Antibody Fv design against a DUF1918 domain-containing protein

The target was a DUF1918 domain-containing protein, possibly a single domain of it. The site consisted of strands and adjoining loops, with aromatic side chains among small, polar and charged ones.

Target sequence: MEAVELKQTIQLAVGDTLVSATGSVYEITKLARVGRGIRVHYVTEAGHAGRFTAAPDAVTRVRRSGSLQAA

Starting Fv: VH: QVQLQQSGPRLVRPSQTLSLTCAISGDSISLLFAAWSWIRQSPSRGLEWLGRTYYLSRWYNDYAVSVKSRITVNPDTSRNQFTLQLNSVTPEDTALYYCARVELEFPSMDPTPVDYWGQGTLVTVSS VL: QSALTQPASVSGSPGQSITISCTGTSSDIGGHNYVNWYQQHPDKAPKVLLYEVSKRPSGVSSRFSGSKSGNTASLTISGLQAEDQADYHCSSYASDGSLVFGGGTKLTVL

Here is the predicted structure of the unmutated complex.
Amino acid sequence: MEAVELKQTIQLAVGDTLVSATGSVYEITKLARVGRGIRVHYVTEAGHAGRFTAAPDAVTRVRRSGSLQAA
Amino acid sequence: QVQLQQSGPRLVRPSQTLSLTCAISGDSISLLFAAWSWIRQSPSRGLEWLGRTYYLSRWYNDYAVSVKSRITVNPDTSRNQFTLQLNSVTPEDTALYYCARVELEFPSMDPTPVDYWGQGTLVTVSS
Amino acid sequence: QSALTQPASVSGSPGQSITISCTGTSSDIGGHNYVNWYQQHPDKAPKVLLYEVSKRPSGVSSRFSGSKSGNTASLTISGLQAEDQADYHCSSYASDGSLVFGGGTKLTVL
């Protein structure tokens, strides 16, 4: 079981890694405000880039990391 | 661990609105990519998905075509719960109703298996 | 969106292997690997038995296995035991994202 913490979208930072329920990981590469939402850009382990827009108070699972400062 | 606790009346008269509540513990209703769902079970139709609500940029709803004109699923973030409202019920809506959680796999938004189920509420629709 | 087709009932004796089929279309079973199986004992909620065609959650016996070919998924139970007597449901997702279930199969262990 991977160590995760819960963060709201507004608390995310570039370099954070999102973790899905099935264990897929998404490294955040860019964050931008879009209206009342936050556009989250990411790259998967396979190198595919993507994005989604989430409300600032939506809750995410984030991998705990010893090498990067959390937001 | 996530637990889903259902509440609501077990007898509803025809033409009235069926209302059920599902309280969530061990997880936030605002969890990104979690779909909070209602599924019912009857001898004639087996398991039947009714609809869901989920939070991304805003709250979204998806409803089964068979009930889309009569159903509403609403989140209540302050109480960490969600509700089912099914209007204009008939005896064919008699069923065992479950709330459930399904996580949506990103980025396709394809759902994972239904990993948490409420305890079930048998609702009888009769006069 | 079409319901998935399962046999209404199957039976077997302890120690035997049985297989339950689940047939859909190219837009659900045939279109992707989001095919799940649930076991349901009387008066209990369903619980996940297999997901993504053949994956077992922690705690599920290796006697349960899954596969698919074309538009048909299969659940196989080897070494049948009395406690396997239950209803079995398959599910998948239609192209519009809706969750679809089979009609359910009652397994009787003789």
């Amino acid at each position: 079981m991977e160590a995760v913490e819960l963060k709201q979208t507004i608390q995310l930072a570039v370099g954070d890694t999102l973790v899905s329920a099935t264990g897929s990981v998404y490294e955040i590469t860019k964050l931008a405000r879009v209206g009342r939402g936050i556009r989250v850009h990411y790259v998967t382990e396979a190198g595919h880039a993507g994005r989604f827009t989430a409300a600032p108070d939506a809750v995410t699972r984030v991998r705990r990391s010893g090498s990067l400062q959390a937001a | 661990q996530v637990q889903l606790q259902q509440s609501g009346p077990r007898l509803v008269r025809p033409s009235q609105t069926l209302s059920l509540t599902c309280a969530i513990s061990g997880d936030s209703i605002s969890l990104l990519f979690a779909a909070w769902s209602w599924i019912r079970q009857s001898p004639s139709r087996g398991l039947e998905w009714l609809g869901r609500t989920y939070y991304l940029s805003r709250w979204y709803n998806d409803y089964a075509v068979s009930v889309k004109s009569r159903i509403t699923v609403n989140p209540d973030t302050s109480r960490n719960q969600f509700t089912l409202q099914l209007n204009s019920v008939t005896p064919e809506d008699t069923a065992l109703y479950y709330c459930a959680r399904v996580e949506l796999e990103f980025p396709s938004m394809d759902p994972t298996p239904v990993d948490y189920w409420g305890q079930g509420t048998l609702v009888t629709v009769s006069s | 969106q079409s319901a998935l087709t399962q046999p209404a009932s199957v039976s077997g004796s302890p120690g035997q292997s049985i297989t339950i089929s689940c047939t859909g279309t190219s837009s659900d079973i045939g279109g992707h690997n989001y095919v799940n199986w649930y076991q349901q004992h009387p008066d209990k909620a369903p619980k996940v038995l297999l997901y993504e065609v053949s994956k077992r959650p922690s705690g599920v016996s290796s006697r349960f296995s899954g596969s698919k070919s074309g538009n048909t998924a299969s659940l196989t139970i080897s070494g049948l035991q009395a406690e396997d007597q239950a209803d079995y449901h398959c599910s998948s997702y239609a192209s519009d994202g809706s969750l679809v279930f089979g009609g359910g199969t009652k397994l009787t262990v003789l």

HC and LC denote the binder's heavy and light chains, numbered sequentially along each chain rather than by an antibody convention. All structures and binding effects here were predicted by computation, not measured in a laboratory.

In the starting model, CDR-H1 lay against target F52, A54 and A58 through R61. CDR-H2 met the stretch from target T53 to A58, and CDR-H3 reached target A21, Y26, Y42 and F52. A script chose the swaps, building each candidate on the working design, the best one up to that point.

Candidate 1. According to the prediction, HC P107Y made the binder better at holding the target. The proline in CDR-H3 had only grazed target Y42, whereas the tyrosine rested against target Y26. Its neighbours shifted too: HC E105 gained a hydrogen bond to target Y26, HC T112 reached target T22, and HC F106 traded target Y42 for L18. The benefit could have come from the new ring or from freeing the loop of proline's backbone constraint. The swap was carried forward.

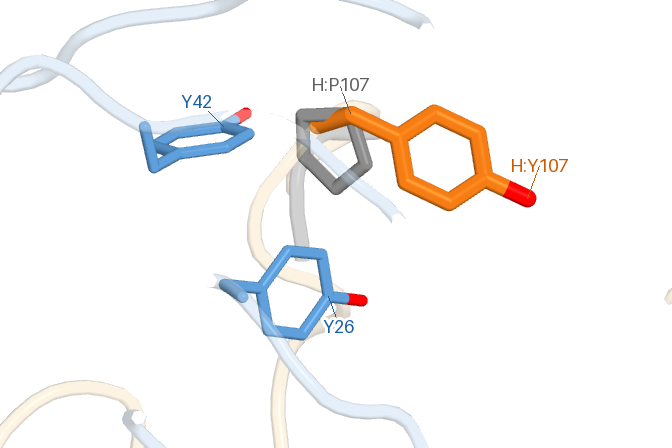
HC P107Y is shown with the old side chain in gray, the new one in orange, and target Y26 and Y42 in blue. Dashes in these pictures mark polar contacts in a single prediction; the text counts only contacts that most of the models share.

Candidate 2. LC G31S was computed against the working design, and the outcome was about flat for binding. Neither glycine nor serine at this CDR-L1 position made a lasting contact with the target, so the added hydroxyl apparently had nothing there to engage. The working design stayed as it was.

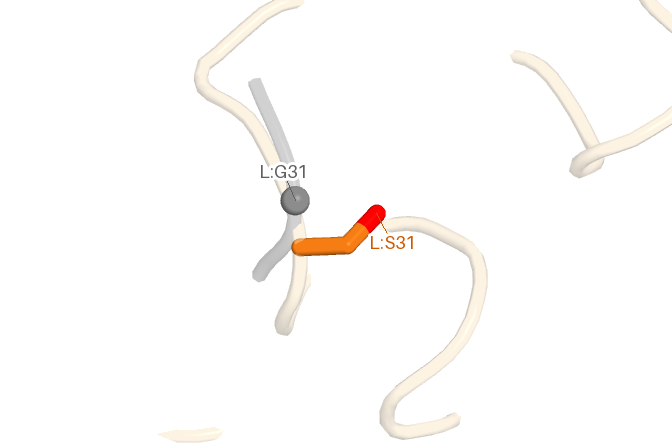
LC G31S is shown, with no target residue near enough to draw.

Candidate 3. Versus the working design, HC L56D with HC S57T was predicted to bind far worse. These CDR-H2 residues had formed main-chain hydrogen bonds with target A55 and T53, respectively, and the serine had also leaned on T53. The variant could not be placed reliably on the target. A carboxylate may have been costly to shield from water beside the paired backbones, but the two swaps could not be judged separately. Both were dropped.

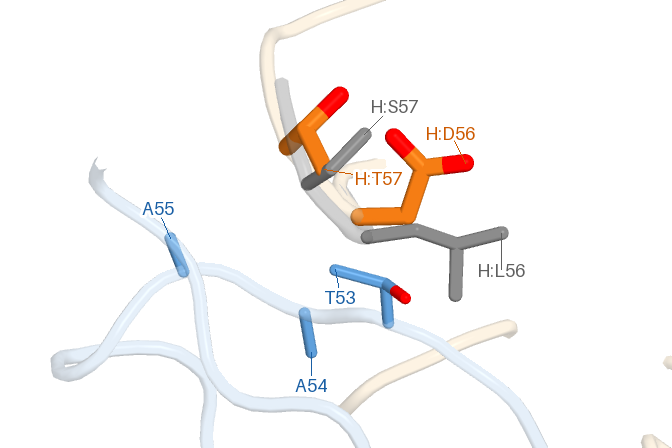
HC L56D and HC S57T are shown with target T53, A54 and A55.

Candidate 4. The model said HC E103T left the interface about as strong as before. The CDR-H3 glutamate had touched target A21 and formed a salt bridge with target R61, while threonine kept only the A21 contact. The bridge therefore seemed dispensable in this design, at least with a small polar replacement. The working design retained glutamate.

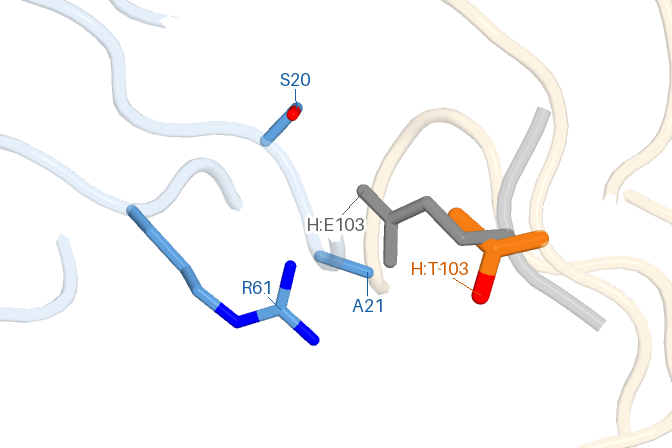
HC E103T is shown with target S20, A21 and R61.

Candidate 5. By the prediction, HC Y107A made the binder no better or worse at holding the target. Alanine merely brushed target Y26 and Y42, where tyrosine had packed against Y26. HC F106 picked up target S20, and HC T112 lost target T22. Since the ring could go at no clear cost, the earlier gain here probably owed more to removing proline. Tyrosine stayed.

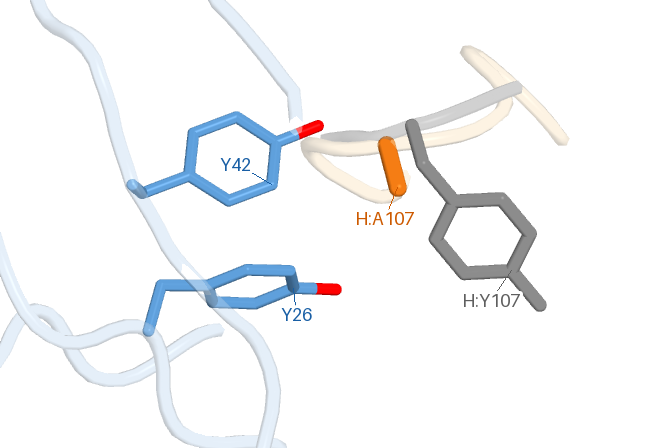
HC Y107A is shown with target Y26 and Y42.

Candidate 6. Computed against the working design, HC D115S came out roughly level for binding. The CDR-H3 aspartate had made only glancing contact with target A21, and serine made none that persisted. The negative charge appeared to contribute little from the rim of the interface. The swap was not kept.

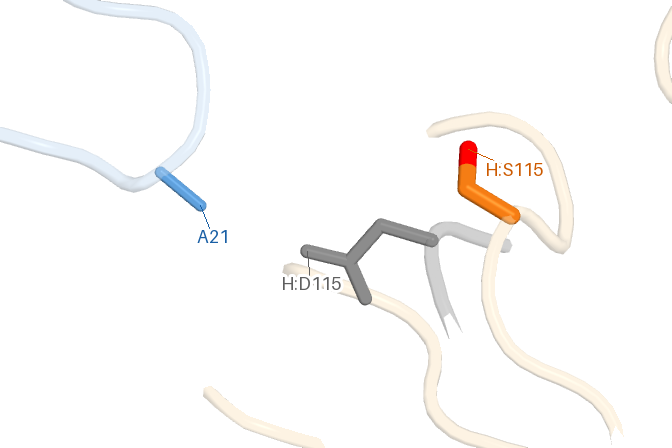
HC D115S is shown with target A21.

Candidate 7. Compared with the working design, HC L32Y with HC E103K was expected to bind far worse. HC L32 in CDR-H1 had nestled among target F52, A54, A58 and T60, its backbone hydrogen-bonded to that of target V59. HC E103 had contacted target A21 and paired with R61. No dependable bound arrangement emerged for the variant. Tyrosine may have overfilled the leucine's space, and lysine may have been repelled by the target arginine, but neither effect was isolated. Both swaps were discarded.

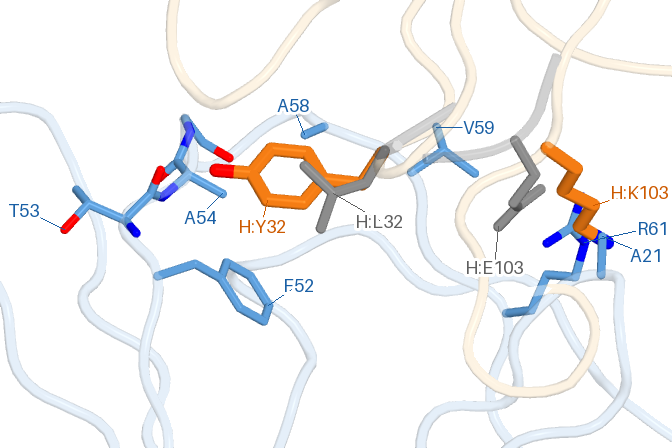
HC L32Y and HC E103K are laid onto the earlier design's pose, near target A21, F52, A54, A58, V59 and R61.

Candidate 8. In the model, HC R101W weakened the interface. The CDR-H3 arginine had sat close to another positive charge, target R61. Tryptophan removed that pairing and rested on target A21, while HC D27 gained a salt bridge to target R61. However, HC E103 lost its own bridge to that residue, and HC T112 left target T22. The arginine may have helped organize the loop despite its awkward-looking charge, and it was retained.

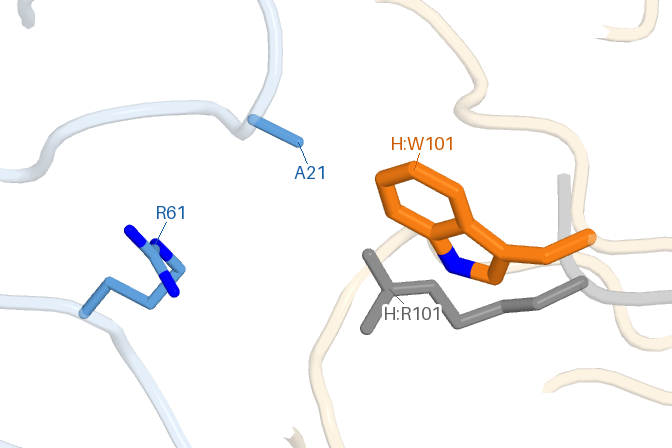
HC R101W is shown with target A21 and R61.

Candidate 9. According to the prediction, HC L32P made the binder far worse at holding the target. Leucine had supplied both nonpolar packing around target F52 and a main-chain hydrogen bond with target V59, and the variant had no trustworthy placement. Proline lacks an amide hydrogen, restricts the backbone and cannot reach as far as leucine, so it plausibly disturbed both roles. Leucine stayed.

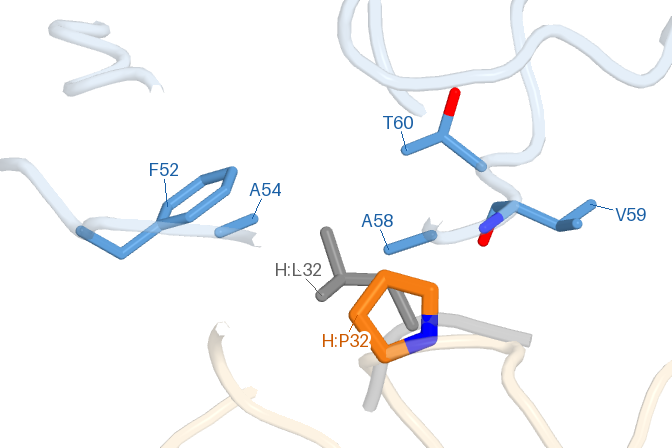
HC L32P is laid onto the earlier design's pose, with target F52, A54, A58, V59 and T60.

Candidate 10. HC L31E was computed against the working design, with a strongly negative outcome for binding. This CDR-H1 leucine had lain against target V59 and R61. Glutamate might have seemed a natural partner for the arginine, but the model found no convincing complex. The position probably depended on nonpolar contact, which valine and the hydrocarbon stem of arginine can both offer. The swap was dropped.

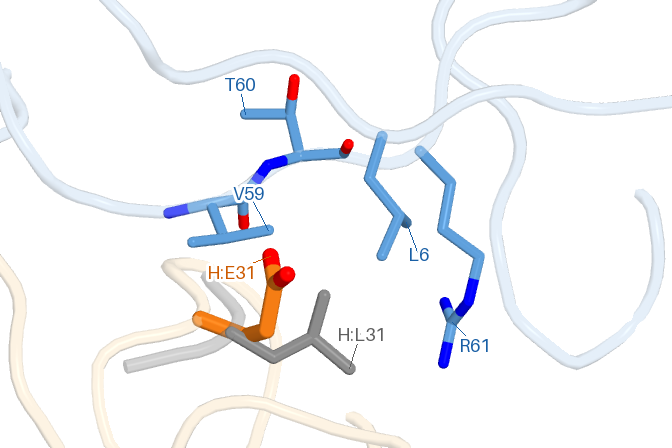
HC L31E is laid onto the earlier design's pose, with target L6, V59, T60 and R61.

Candidate 11. Versus the working design, HC S30T was predicted to bind better. Serine and threonine made the same main-chain hydrogen bond from CDR-H1 to target V59, so the contacts did not explain the gain. Threonine's branched side chain may have steadied the local backbone. The swap joined HC P107Y in the working design.

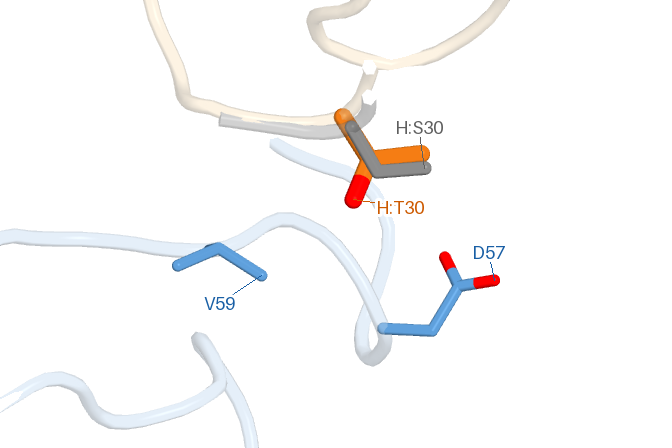
HC S30T is shown with target D57 and V59.

Candidate 12. The model said HC R101Q greatly weakened the interface. Glutamine removed the like charge near target R61 but found no stable contact of its own. HC D27 bridged to target R61, HC L31 reached target T60, and HC Y107 regained target Y26, while HC S57 lost its backbone bond with target T53. These shifts did not readily account for so large a loss. As with tryptophan, the result suggested a structural role for the arginine, which stayed.

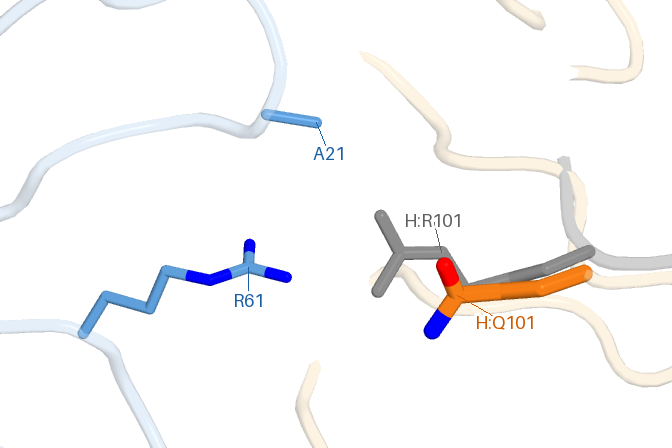
HC R101Q is shown with target A21 and R61.

Candidate 13. By the prediction, HC E103V made the binder worse at holding the target. Glutamate had by then been touching target S20 and A21, hydrogen-bonding to the A21 backbone and pairing with target R61. Valine kept only the packing against A21. Similarly shaped threonine had been tolerated, so polarity may have mattered more than charge, although the two were tried in different working designs. Glutamate was kept.

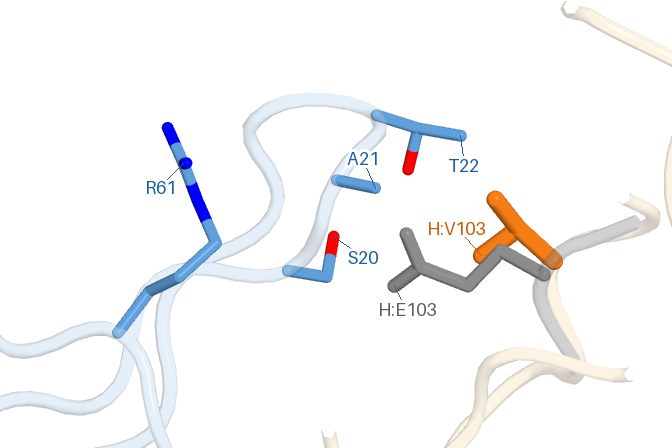
HC E103V is shown with target S20, A21, T22 and R61.

Candidate 14. Computed against the working design, HC L56V with LC G31S came out positive for binding. Valine preserved the backbone bond with target A55, and the LC serine still had no lasting target contact. HC E105 gained a hydrogen bond to target T22, and the HC F106 backbone gained one to target Y26. Meanwhile, HC L32 lost target A54, and HC S57 let go of target T53. The valine was the likelier cause, since LC G31S alone had been neutral in an earlier design. Both swaps were carried forward.

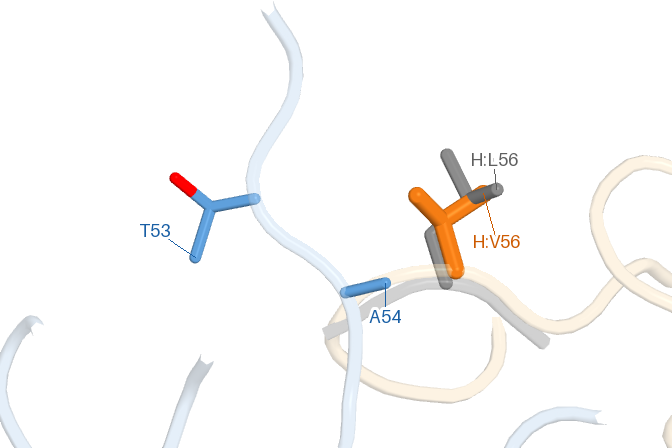
HC L56V is shown with target T53 and A54.

Candidate 15. Relative to the working design, HC V56M was predicted to bind worse. Methionine kept the backbone bond with target A55 and extended to target F52. Packing also grew between HC L32 and target A54, HC S57 and target T53, and HC F106 and target S20. Yet HC E105 lost its hydrogen bonds to target T22 and Y26, and HC F106 lost its bond to target Y26. The extra packing apparently did not repay those polar losses in CDR-H3. Valine stayed.

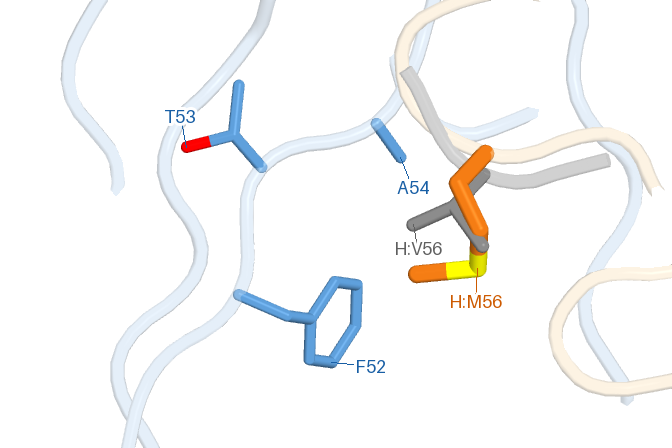
HC V56M is shown with target F52, T53 and A54.

Candidate 16. In the model, HC T30Y weakened the interface severely. The main-chain bond with target V59 survived, and HC L32 regained target A54. However, HC L31 slipped off target V59, and HC F106 lost its backbone hydrogen bond to target Y26. The large ring added no contact of its own and may have altered how the binder was seated. The swap was discarded.

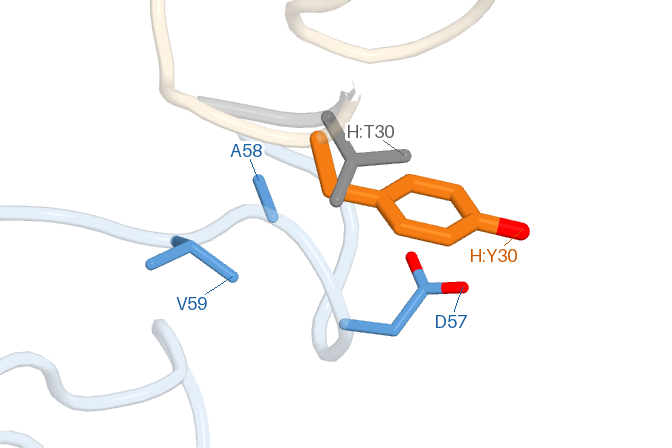
HC T30Y is shown with target D57, A58 and V59.

Candidate 17. According to the prediction, HC Y107P made the binder far worse at holding the target. Tyrosine had come to rest against target Y42 and H48, whereas the restored proline only skimmed Y42. HC L32 also lost target A58, and HC T112 lost target T22. Given the earlier tolerance of alanine, proline's constraint on the loop seemed the likelier problem, though the ring may have mattered more by this stage. Tyrosine was retained.

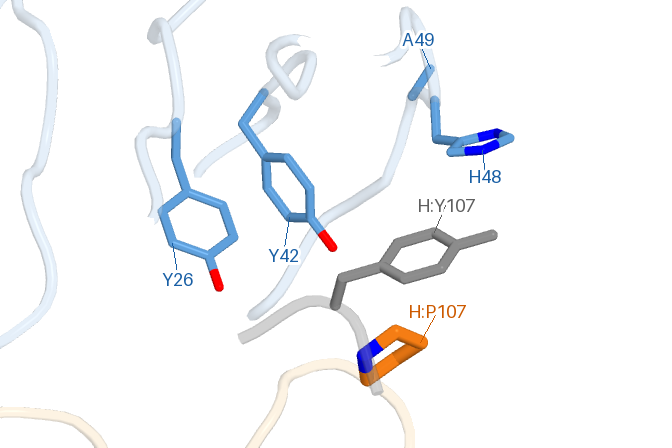
HC Y107P is shown with target Y26, Y42, H48 and A49.

Candidate 18. HC T30V with HC L32Y was computed against the working design, and the outcome was strongly negative for binding. Both original residues had made backbone bonds with target V59, and the leucine had fitted against target F52, A58 and T60. The variant's position on the target was left uncertain. HC L32Y had now appeared in two heavily penalized pairs, which suggested crowding, but it was never tried alone and the valine may have contributed. Neither swap was kept.

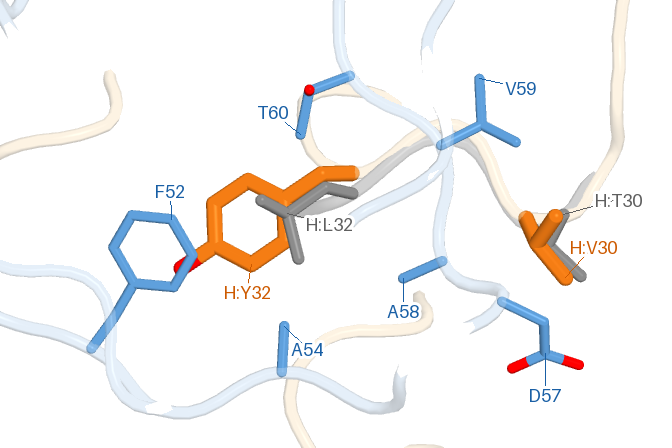
HC T30V and HC L32Y are shown with target F52, A54, D57, A58, V59 and T60.

The best design overall was candidate 14, carrying HC S30T, HC L56V, HC P107Y and LC G31S. It was predicted to bind far better than the starting Fv, and its interface was modelled with confidence.

Final Fv: VH: QVQLQQSGPRLVRPSQTLSLTCAISGDSITLLFAAWSWIRQSPSRGLEWLGRTYYVSRWYNDYAVSVKSRITVNPDTSRNQFTLQLNSVTPEDTALYYCARVELEFYSMDPTPVDYWGQGTLVTVSS VL: QSALTQPASVSGSPGQSITISCTGTSSDIGSHNYVNWYQQHPDKAPKVLLYEVSKRPSGVSSRFSGSKSGNTASLTISGLQAEDQADYHCSSYASDGSLVFGGGTKLTVL

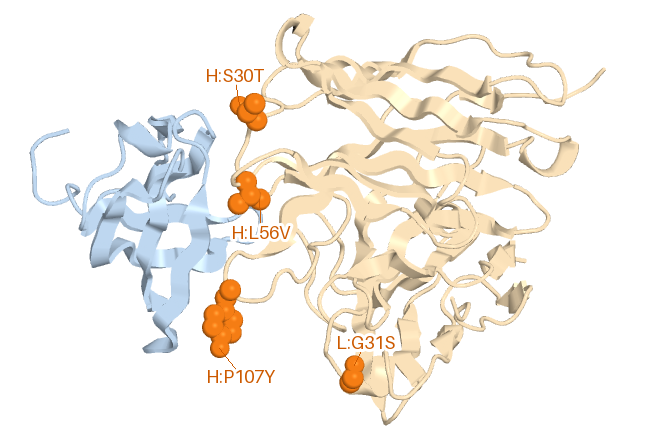
The whole final complex is shown with the target in pale blue, the binder in pale orange, and side chains that differ from the start as orange spheres.

Taken together, the predictions favored a binder that paired its backbone with target V59 and A55 and surrounded those bonds with modestly sized side chains. In CDR-H1, that meant threonine at HC 30 and nonpolar leucines at HC 31 and 32. In CDR-H2, compact valine at HC 56 was preferred to methionine, and probably to leucine. The aromatic HC F33 covered target F52, and HC Y55 lay along target A55, D57 and A58 with a hydrogen bond to D57, though neither was varied.

In CDR-H3, the predictions favored arginine at HC 101, a polar side chain at HC 103, and a residue other than proline at HC 107, where tyrosine reached target Y42 and H48. HC E105 hydrogen-bonded to target S20, T22, S24 and Y26, and HC F106 lay against target L18, Y26 and F52, although these two also went untested. The changes to avoid were proline at HC 32 or 107, a bulky ring at HC 30, a negative charge at HC 31, and removing HC R101 merely because it sat near a like charge. Tyrosine at HC 32, aspartate at HC 56 and lysine at HC 103 also looked unfavorable, on the weaker evidence of paired swaps.